The target was a fibronectin type III-like domain-containing protein from Bacteroidota.

Target sequence: MKCICSKSGAIAQRVSNANPKGNQTIQSSVTLTNNGNYDGAEVVQPYIRDLVGSITRPVKELKGFKKIFLKKGESQKVTFDISPEDLKFYDNNLKYDWEAGEFVVMIGTDSENVTQTKINWTK

Starting nanobody, numbered sequentially along the chain: QWQLVESGGGLVQAGGSLRLSCTASGFTFKILIMGWYRQTAGNEREWVAFILADGPISYADSVKGRFTISRDNAKNTVYLQMNSLKPEDTAVYYCAALSFGAERPSWGQGTPVTVSS

The two are predicted to dock like this:
Amino acid sequence: MKCICSKSGAIAQRVSNANPKGNQTIQSSVTLTNNGNYDGAEVVQPYIRDLVGSITRPVKELKGFKKIFLKKGESQKVTFDISPEDLKFYDNNLKYDWEAGEFVVMIGTDSENVTQTKINWTK
Amino acid sequence: QWQLVESGGGLVQAGGSLRLSCTASGFTFKILIMGWYRQTAGNEREWVAFILADGPISYADSVKGRFTISRDNAKNTVYLQMNSLKPEDTAVYYCAALSFGAERPSWGQGTPVTVSS
């Protein structure tokens, strides 16, 4: 059963540092509100996408979805850690590493409840 | 299925302006990340601009101050206003859409822009 059944409160994403550097770990969080008529569970999935890279770089899914339960009218904050390990990809020489640049953290429960935040990660 | 249709390309003299449009269908447009890329013959597509669903924008350094991306969610349309055009801006311009969970962008067919000196 989906928790958000009508007009949800906005999923407002906050990041601890939108301009991280080096091997820092940052947090991204969203607040979900059950504006529906029933109690229920939600699966919250994070993605990270490299929007400024070449078209040969794949979009990368962050791992570690979270399942939460919300009573009618309840709000909960859900937090995900992001580190350079989450930015790594295999390049054309099969080196597994990350590159500085702009990334978008997308967090959502379905196609109607998605939030996006731009981050700029430098070396 | 989904569709992205670009328009507004053409031939213009250096220093001139063009406004590109891209209309999307078959998407939930209000949550899409929309962008513009461009490609010259023999080269990879290069990023030009993107706009997130709730408004944040980024530009490539080569176009900052000259190009403006915008969106109209009511019309399912993203725009690229290109001012102070240079011959180096000559390319095929592609609209891109990124939906939640999609591994790759959805691409339009492209609209050619030629800037003569």

All structures and effects on binding described here were computed, not measured.

The first variant changed the binder's Lys30 to Ile in CDR1 and Phe50 to Pro in CDR2, and was predicted to destabilize the complex greatly. Lys30 had made no consistent contact with the target, whereas Phe50 had rested against target Leu51. The variant could not be placed reliably on the target. Proline removes the aromatic ring and a backbone hydrogen bond donor, making it the likelier culprit, but the two substitutions were not separated.

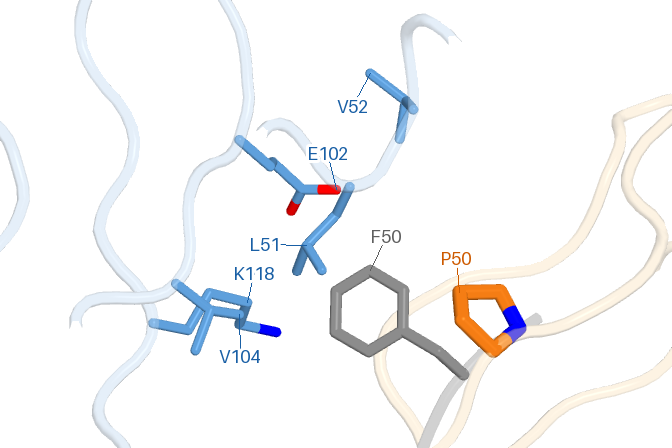
Phe50 to Pro near target Leu51, Val52 and Val104, with the old side chain in gray, the new one in orange and target residues in blue. In every panel, a dashed line is a polar contact in that particular model; the text counts only contacts that most of the models share.

Asp54 to Met in CDR2 was paired with Ala102 to Tyr in CDR3, and the predicted effect relative to the start was strongly negative. Asp54 had only grazed target Gln116, while the backbone of Ala102 had hydrogen-bonded to target Arg49. No dependable binding geometry emerged. A bulky tyrosine may have displaced that backbone, or losing the aspartate may have altered the CDR2 turn.

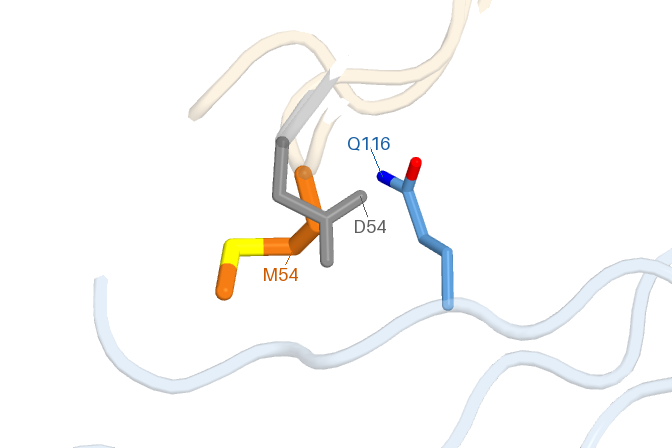
Asp54 to Met beside target Gln116, superimposed on the earlier design's pose.

Changing Ile33 to Leu in CDR1 together with Leu52 to His in CDR2 was expected to reduce affinity sharply. Both original side chains had lain against Val104 and Gln116 on the target's strands, and Ile33 had also reached target Met106. The variant's position on the target was uncertain. A differently branched side chain and a more polar ring could each have spoiled the fit to this largely nonpolar patch. The starting design remained the running best.

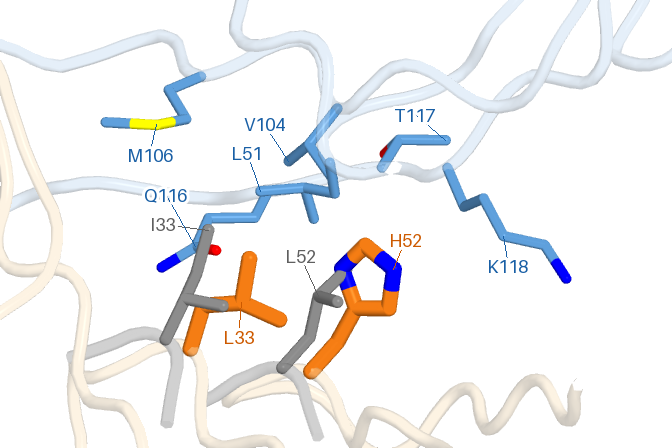
Leu52 to His and Ile33 to Leu with target Leu51, Val104, Met106 and Gln116.

Leu98 to Thr, in CDR3, was predicted to stabilize the complex. Leucine had made only marginal contact with target Arg49, but threonine packed against it. Contacts also appeared elsewhere: binder Phe50 reached target Val104, and binder Phe100 reached target Asp110 and Ser111. The smaller, beta-branched residue may have let the surrounding loops settle more closely on the target. Thr98 was carried forward in the new running best.

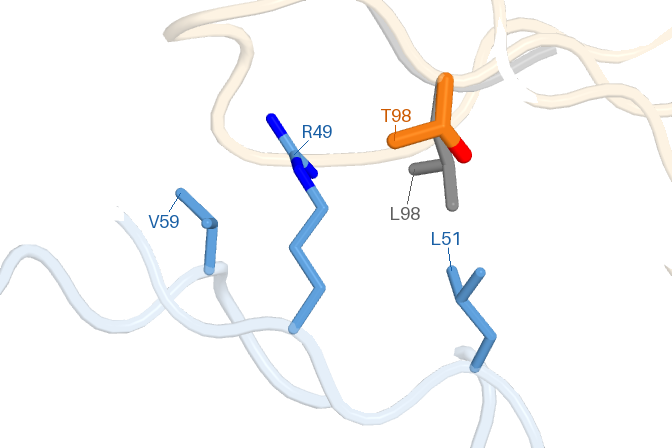
Leu98 to Thr with target Arg49, Leu51 and Val59.

On that background, Asp54 to Thr in CDR2 and Phe100 to Ile in CDR3 were together expected to hurt badly. Asp54 had still only brushed target Gln116, but Phe100 had been nestled among target Tyr47, Gly108, Asp110, Ser111 and Val114. The variant gave no trustworthy model of the complex. The old contacts pointed toward loss of the ring as the cause, although this pairing alone could not establish that.

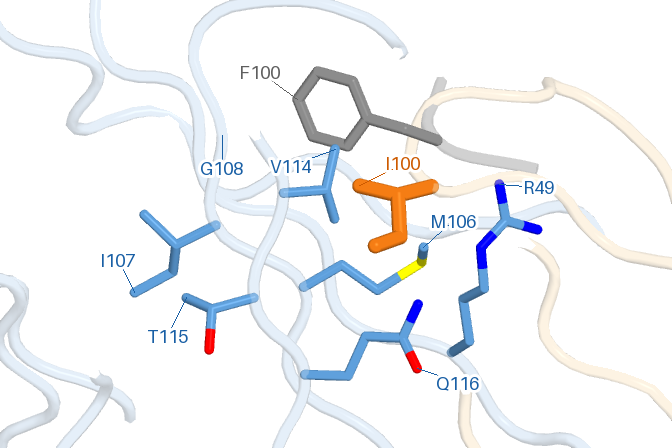
Phe100 to Ile, overlaid on the earlier design's pose, with target Met106, Gly108 and Val114.

For Thr28 to Arg, in CDR1, the predicted effect was large and negative. Threonine had been in glancing contact with target Glu112, and with arginine the binder had no well-defined placement. So slight a contact did not explain the loss. The long side chain may have been hard to accommodate beside this target loop, despite the opposite charge nearby.

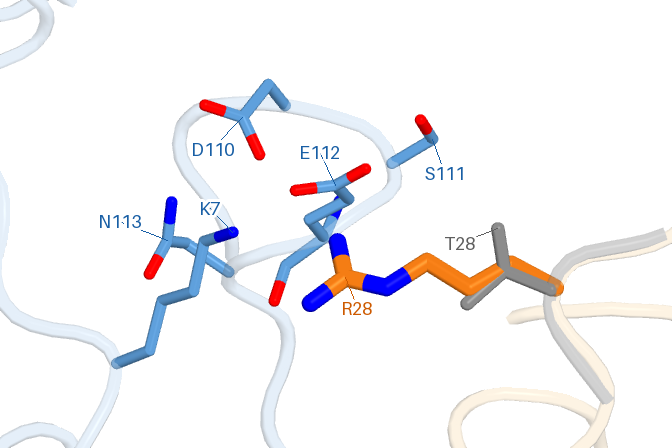
Thr28 to Arg, superimposed on the earlier design's pose, near target Asp110, Ser111 and Glu112.

Phe100 to Ile was then made alone, and was predicted to destabilize the complex severely. The ring's packing against the target, from Tyr47 across to Val114, gave way to an uncertain binding arrangement. This substitution was therefore sufficient for a large loss without any change at binder Asp54. Isoleucine is hydrophobic too, so the site probably depended on the reach and flat shape of phenylalanine.

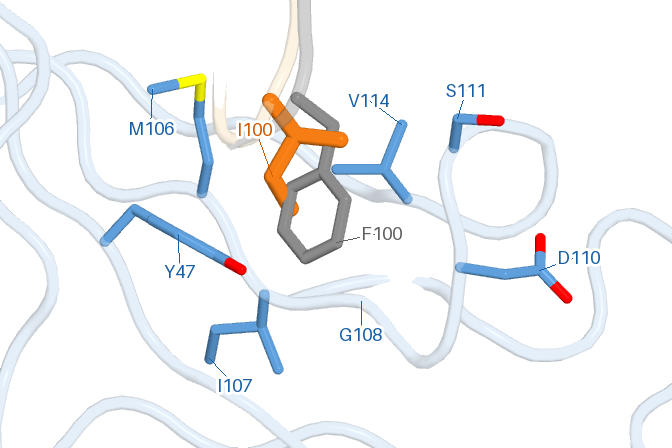
Phe100 to Ile among target Tyr47, Gly108, Asp110, Ser111 and Val114.

Thr98 to Met, in CDR3, was expected to leave affinity about the same. Methionine kept the contact with target Arg49 and extended to target Leu51, while binder Phe50 lost its contact with target Val52. The gain and loss may have cancelled. Since a long, flexible side chain did about as well as threonine, the original leucine's drawback was more plausibly its shape than its size. The running best kept Thr98.

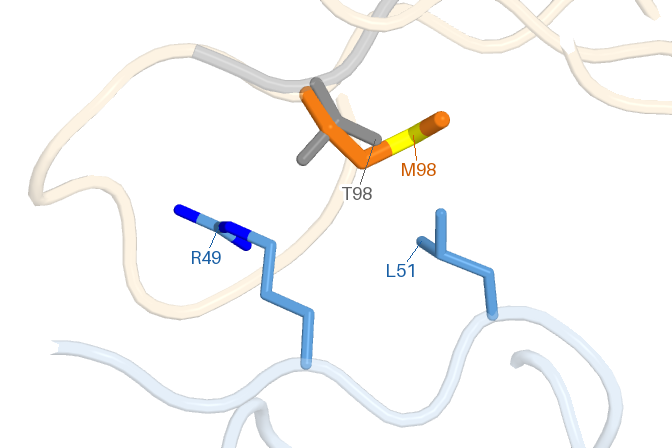
Thr98 to Met beside target Arg49 and Leu51.

Changing Phe100 to Tyr in CDR3 was expected to reduce affinity greatly. Phenylalanine had fitted against target Tyr47, Gly108 and their neighbors, yet adding just a hydroxyl left the binder without a reliable docking position. The site may have had neither room nor a hydrogen bond partner for that group. Taken with the isoleucine result, this suggested a close match to phenylalanine itself.

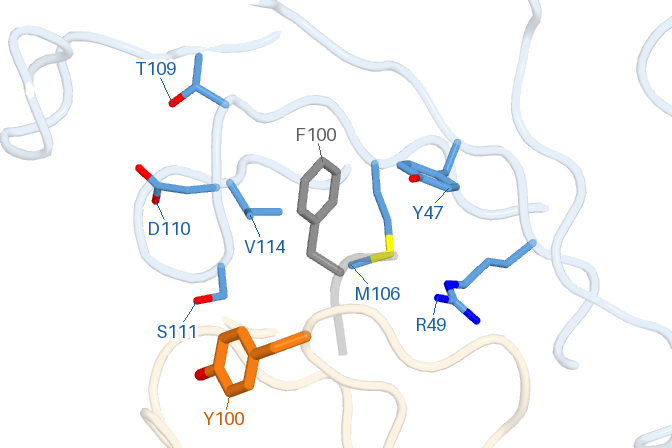
Phe100 to Tyr, overlaid on the earlier design's pose, with target Tyr47, Thr109, Asp110 and Ser111.

Arg104 to Gly, also in CDR3, had a strongly negative predicted effect. The arginine had only skimmed target Thr56 and Arg57, so lost contacts hardly accounted for the failure to find a convincing complex. Glycine gives the backbone much more freedom, and it may have loosened the loop that presented binder Phe100 to the target.

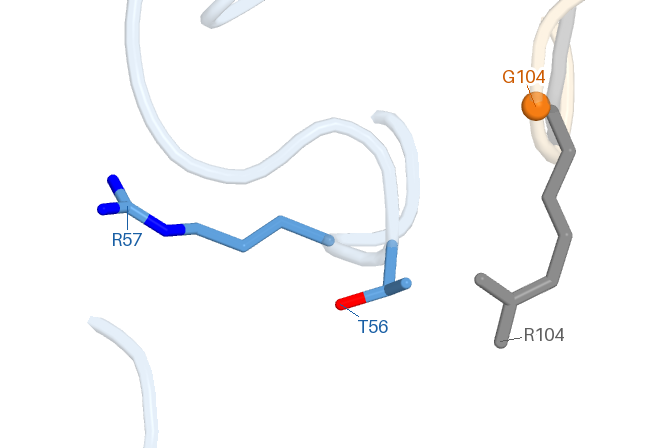
Arg104 to Gly, superimposed on the earlier design's pose, near target Thr56 and Arg57.

Phe50 to Tyr and Pro56 to Asp, both in CDR2, were together expected to enhance affinity. Tyr50 retained the ring's contacts with target Leu51, Val104 and Lys118, though not Val52 in this model, and added a hydrogen bond to target Glu102. Pro56 had had no lasting partner, whereas Asp56 formed a salt bridge with target Lys118. Both new residues thus complemented charged groups bordering the nonpolar patch, and neither could be given sole credit. Both joined Thr98 in the running best.

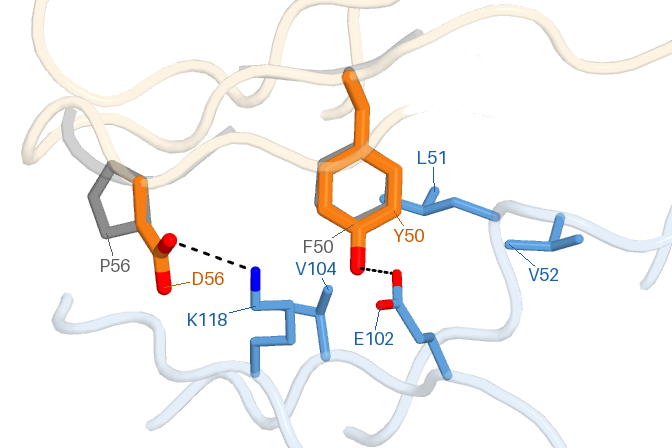
Phe50 to Tyr and Pro56 to Asp with target Leu51, Glu102, Val104 and Lys118.

Ile31 to Thr, in CDR1, was expected to help. Isoleucine had leaned on target Ser111; threonine hydrogen-bonded to that residue's backbone and packed against target Glu112 and Val114, while preserving its own backbone bond to target Gln116. Nearby, binder Thr28 gained packing against target Ser111 and hydrogen bonds to both Ser111 and Glu112. A small hydroxyl-bearing side chain apparently suited this polar loop better and may have let CDR1 draw closer. Thr31 was carried forward.

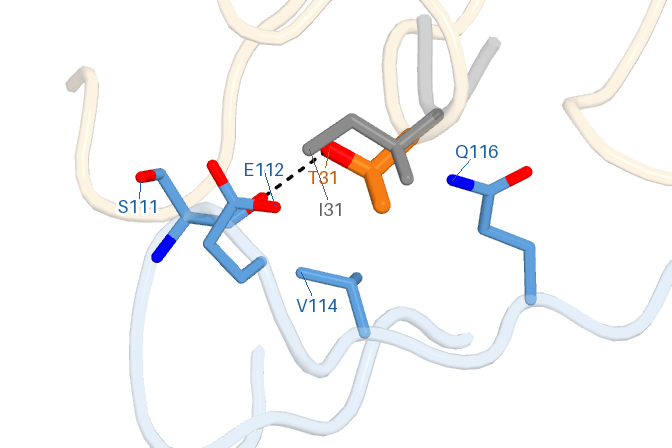
Ile31 to Thr with target Ser111, Glu112, Val114 and Gln116.

With Pro105 to Asp in CDR3, the predicted effect was roughly neutral. Proline had made no persistent target contact, and aspartate formed a salt bridge with target Arg49. However, the backbone of binder Ser99 lost its hydrogen bond to the same arginine. In CDR1, Thr28 lost its hydrogen bond to target Ser111, and Lys30 its salt bridge to target Glu112. The new ion pair seemed to come at the expense of existing interactions, and Pro105 stayed.

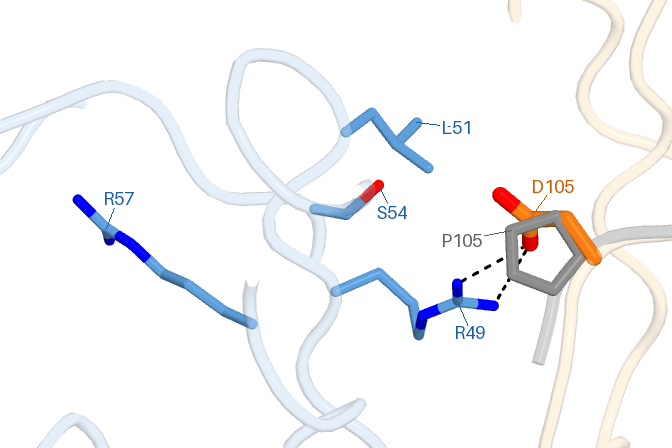
Pro105 to Asp near target Arg49, Leu51, Ser54 and Arg57.

Arg104 to Asn, in CDR3, was predicted to leave the stability of the complex essentially unchanged. Arginine had lightly touched target Arg57 and Val59, while asparagine had no regular partner, and framework Arg45 of the binder lost its packing against target Ile55. The positive charge at binder position 104 therefore looked dispensable, consistent with the earlier glycine result being a backbone effect. The running best retained Arg104.

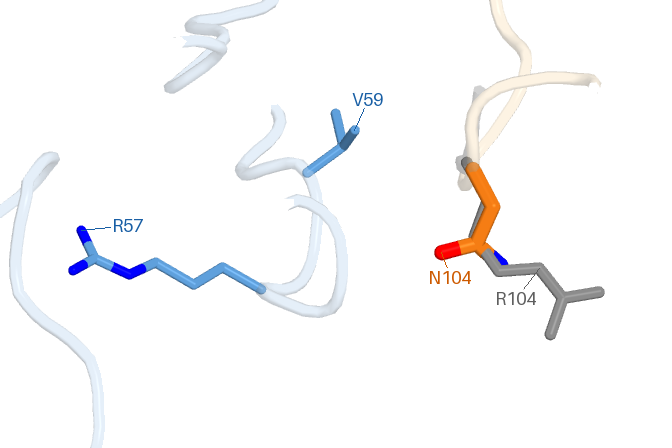
Arg104 to Asn beside target Arg57 and Val59.

Combining Phe100 to Arg with Arg104 to Glu in CDR3 was expected to hurt substantially. In the running best, Phe100 had been enclosed by target Gln45, Tyr47, Met106, Val114 and the stretch from Gly108 to Ser111. The variant had no credible bound arrangement. Putting a charge into that snug site was the likely cause, given the other replacements of Phe100, but a contribution from the glutamate could not be excluded.

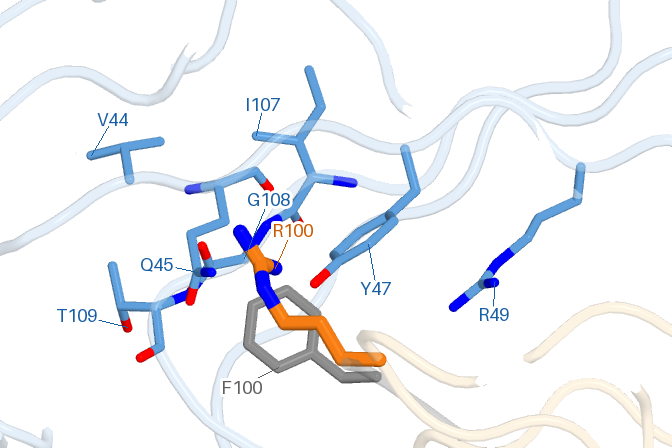
Phe100 to Arg, overlaid on the earlier design's pose, with target Gln45, Tyr47, Gly108 and Thr109.

Leu52 to His, made alone in CDR2, was predicted to destabilize the complex markedly. Leucine had sat against target Val104, and the histidine variant could not be positioned with confidence. A polar, rigid ring was probably a poor partner for that valine. This substitution could have accounted for the earlier loss when it was paired with Ile33 to Leu, whose own effect remained unknown.

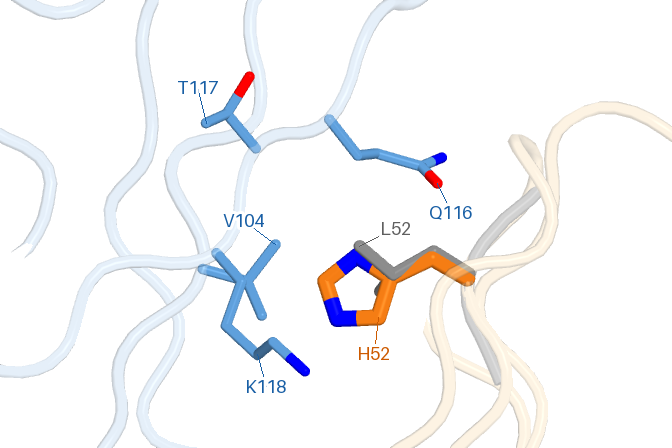
Leu52 to His, superimposed on the earlier design's pose, near target Val104, Gln116 and Lys118.

The best design overall carried Ile31 to Thr, Phe50 to Tyr, Pro56 to Asp and Leu98 to Thr. It was predicted to bind far better than the start, and its interface was modelled with confidence.

Final sequence: QWQLVESGGGLVQAGGSLRLSCTASGFTFKTLIMGWYRQTAGNEREWVAYILADGDISYADSVKGRFTISRDNAKNTVYLQMNSLKPEDTAVYYCAATSFGAERPSWGQGTPVTVSS

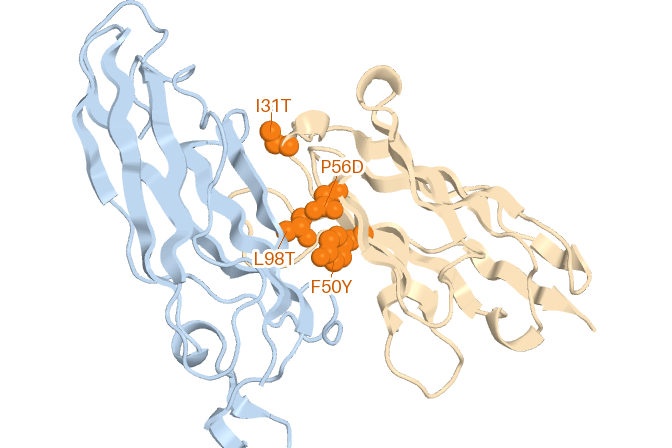
The whole final complex, with the target in pale blue, the binder in pale orange and the side chains that differ from the start as orange spheres.

The predictions favored a binder with a closely fitted nonpolar center. That meant phenylalanine at position 100, in the site lined by target Tyr47, Met106, Gly108 and Val114, and leucine at position 52 against target Val104. Binder Ile33 covered target Leu51, Val104 and Met106. The framework contributed too, although it was never varied: Trp47 lay against target Val52, Arg45 and Trp107 met target Ile55, and Tyr37 hydrogen-bonded to the backbone of target Leu51.

Around that center, the predictions favored polar partners for the target's polar groups. Binder Thr28, Lys30 and Thr31 engaged the target loop at Ser111 and Glu112, while binder Tyr50, Asp56 and Ser58 engaged target Glu102 and Lys118. Beside target Arg49, threonine or methionine served at binder position 98. The binder's backbone supplied further hydrogen bonds, from Ser99 and Ala102 to target Arg49, from Thr31 and Ala53 to target Gln116, and from Ile57 to target Lys118.

The predictions argued against replacing binder Phe100, even with tyrosine, and against histidine at 52, arginine at 28 and glycine at 104, where asparagine was tolerated. Proline at 50 and tyrosine at 102 were suspect, but appeared only alongside other substitutions. New contacts brought no expected gain in affinity in the variants that gave up established ones elsewhere in the binder.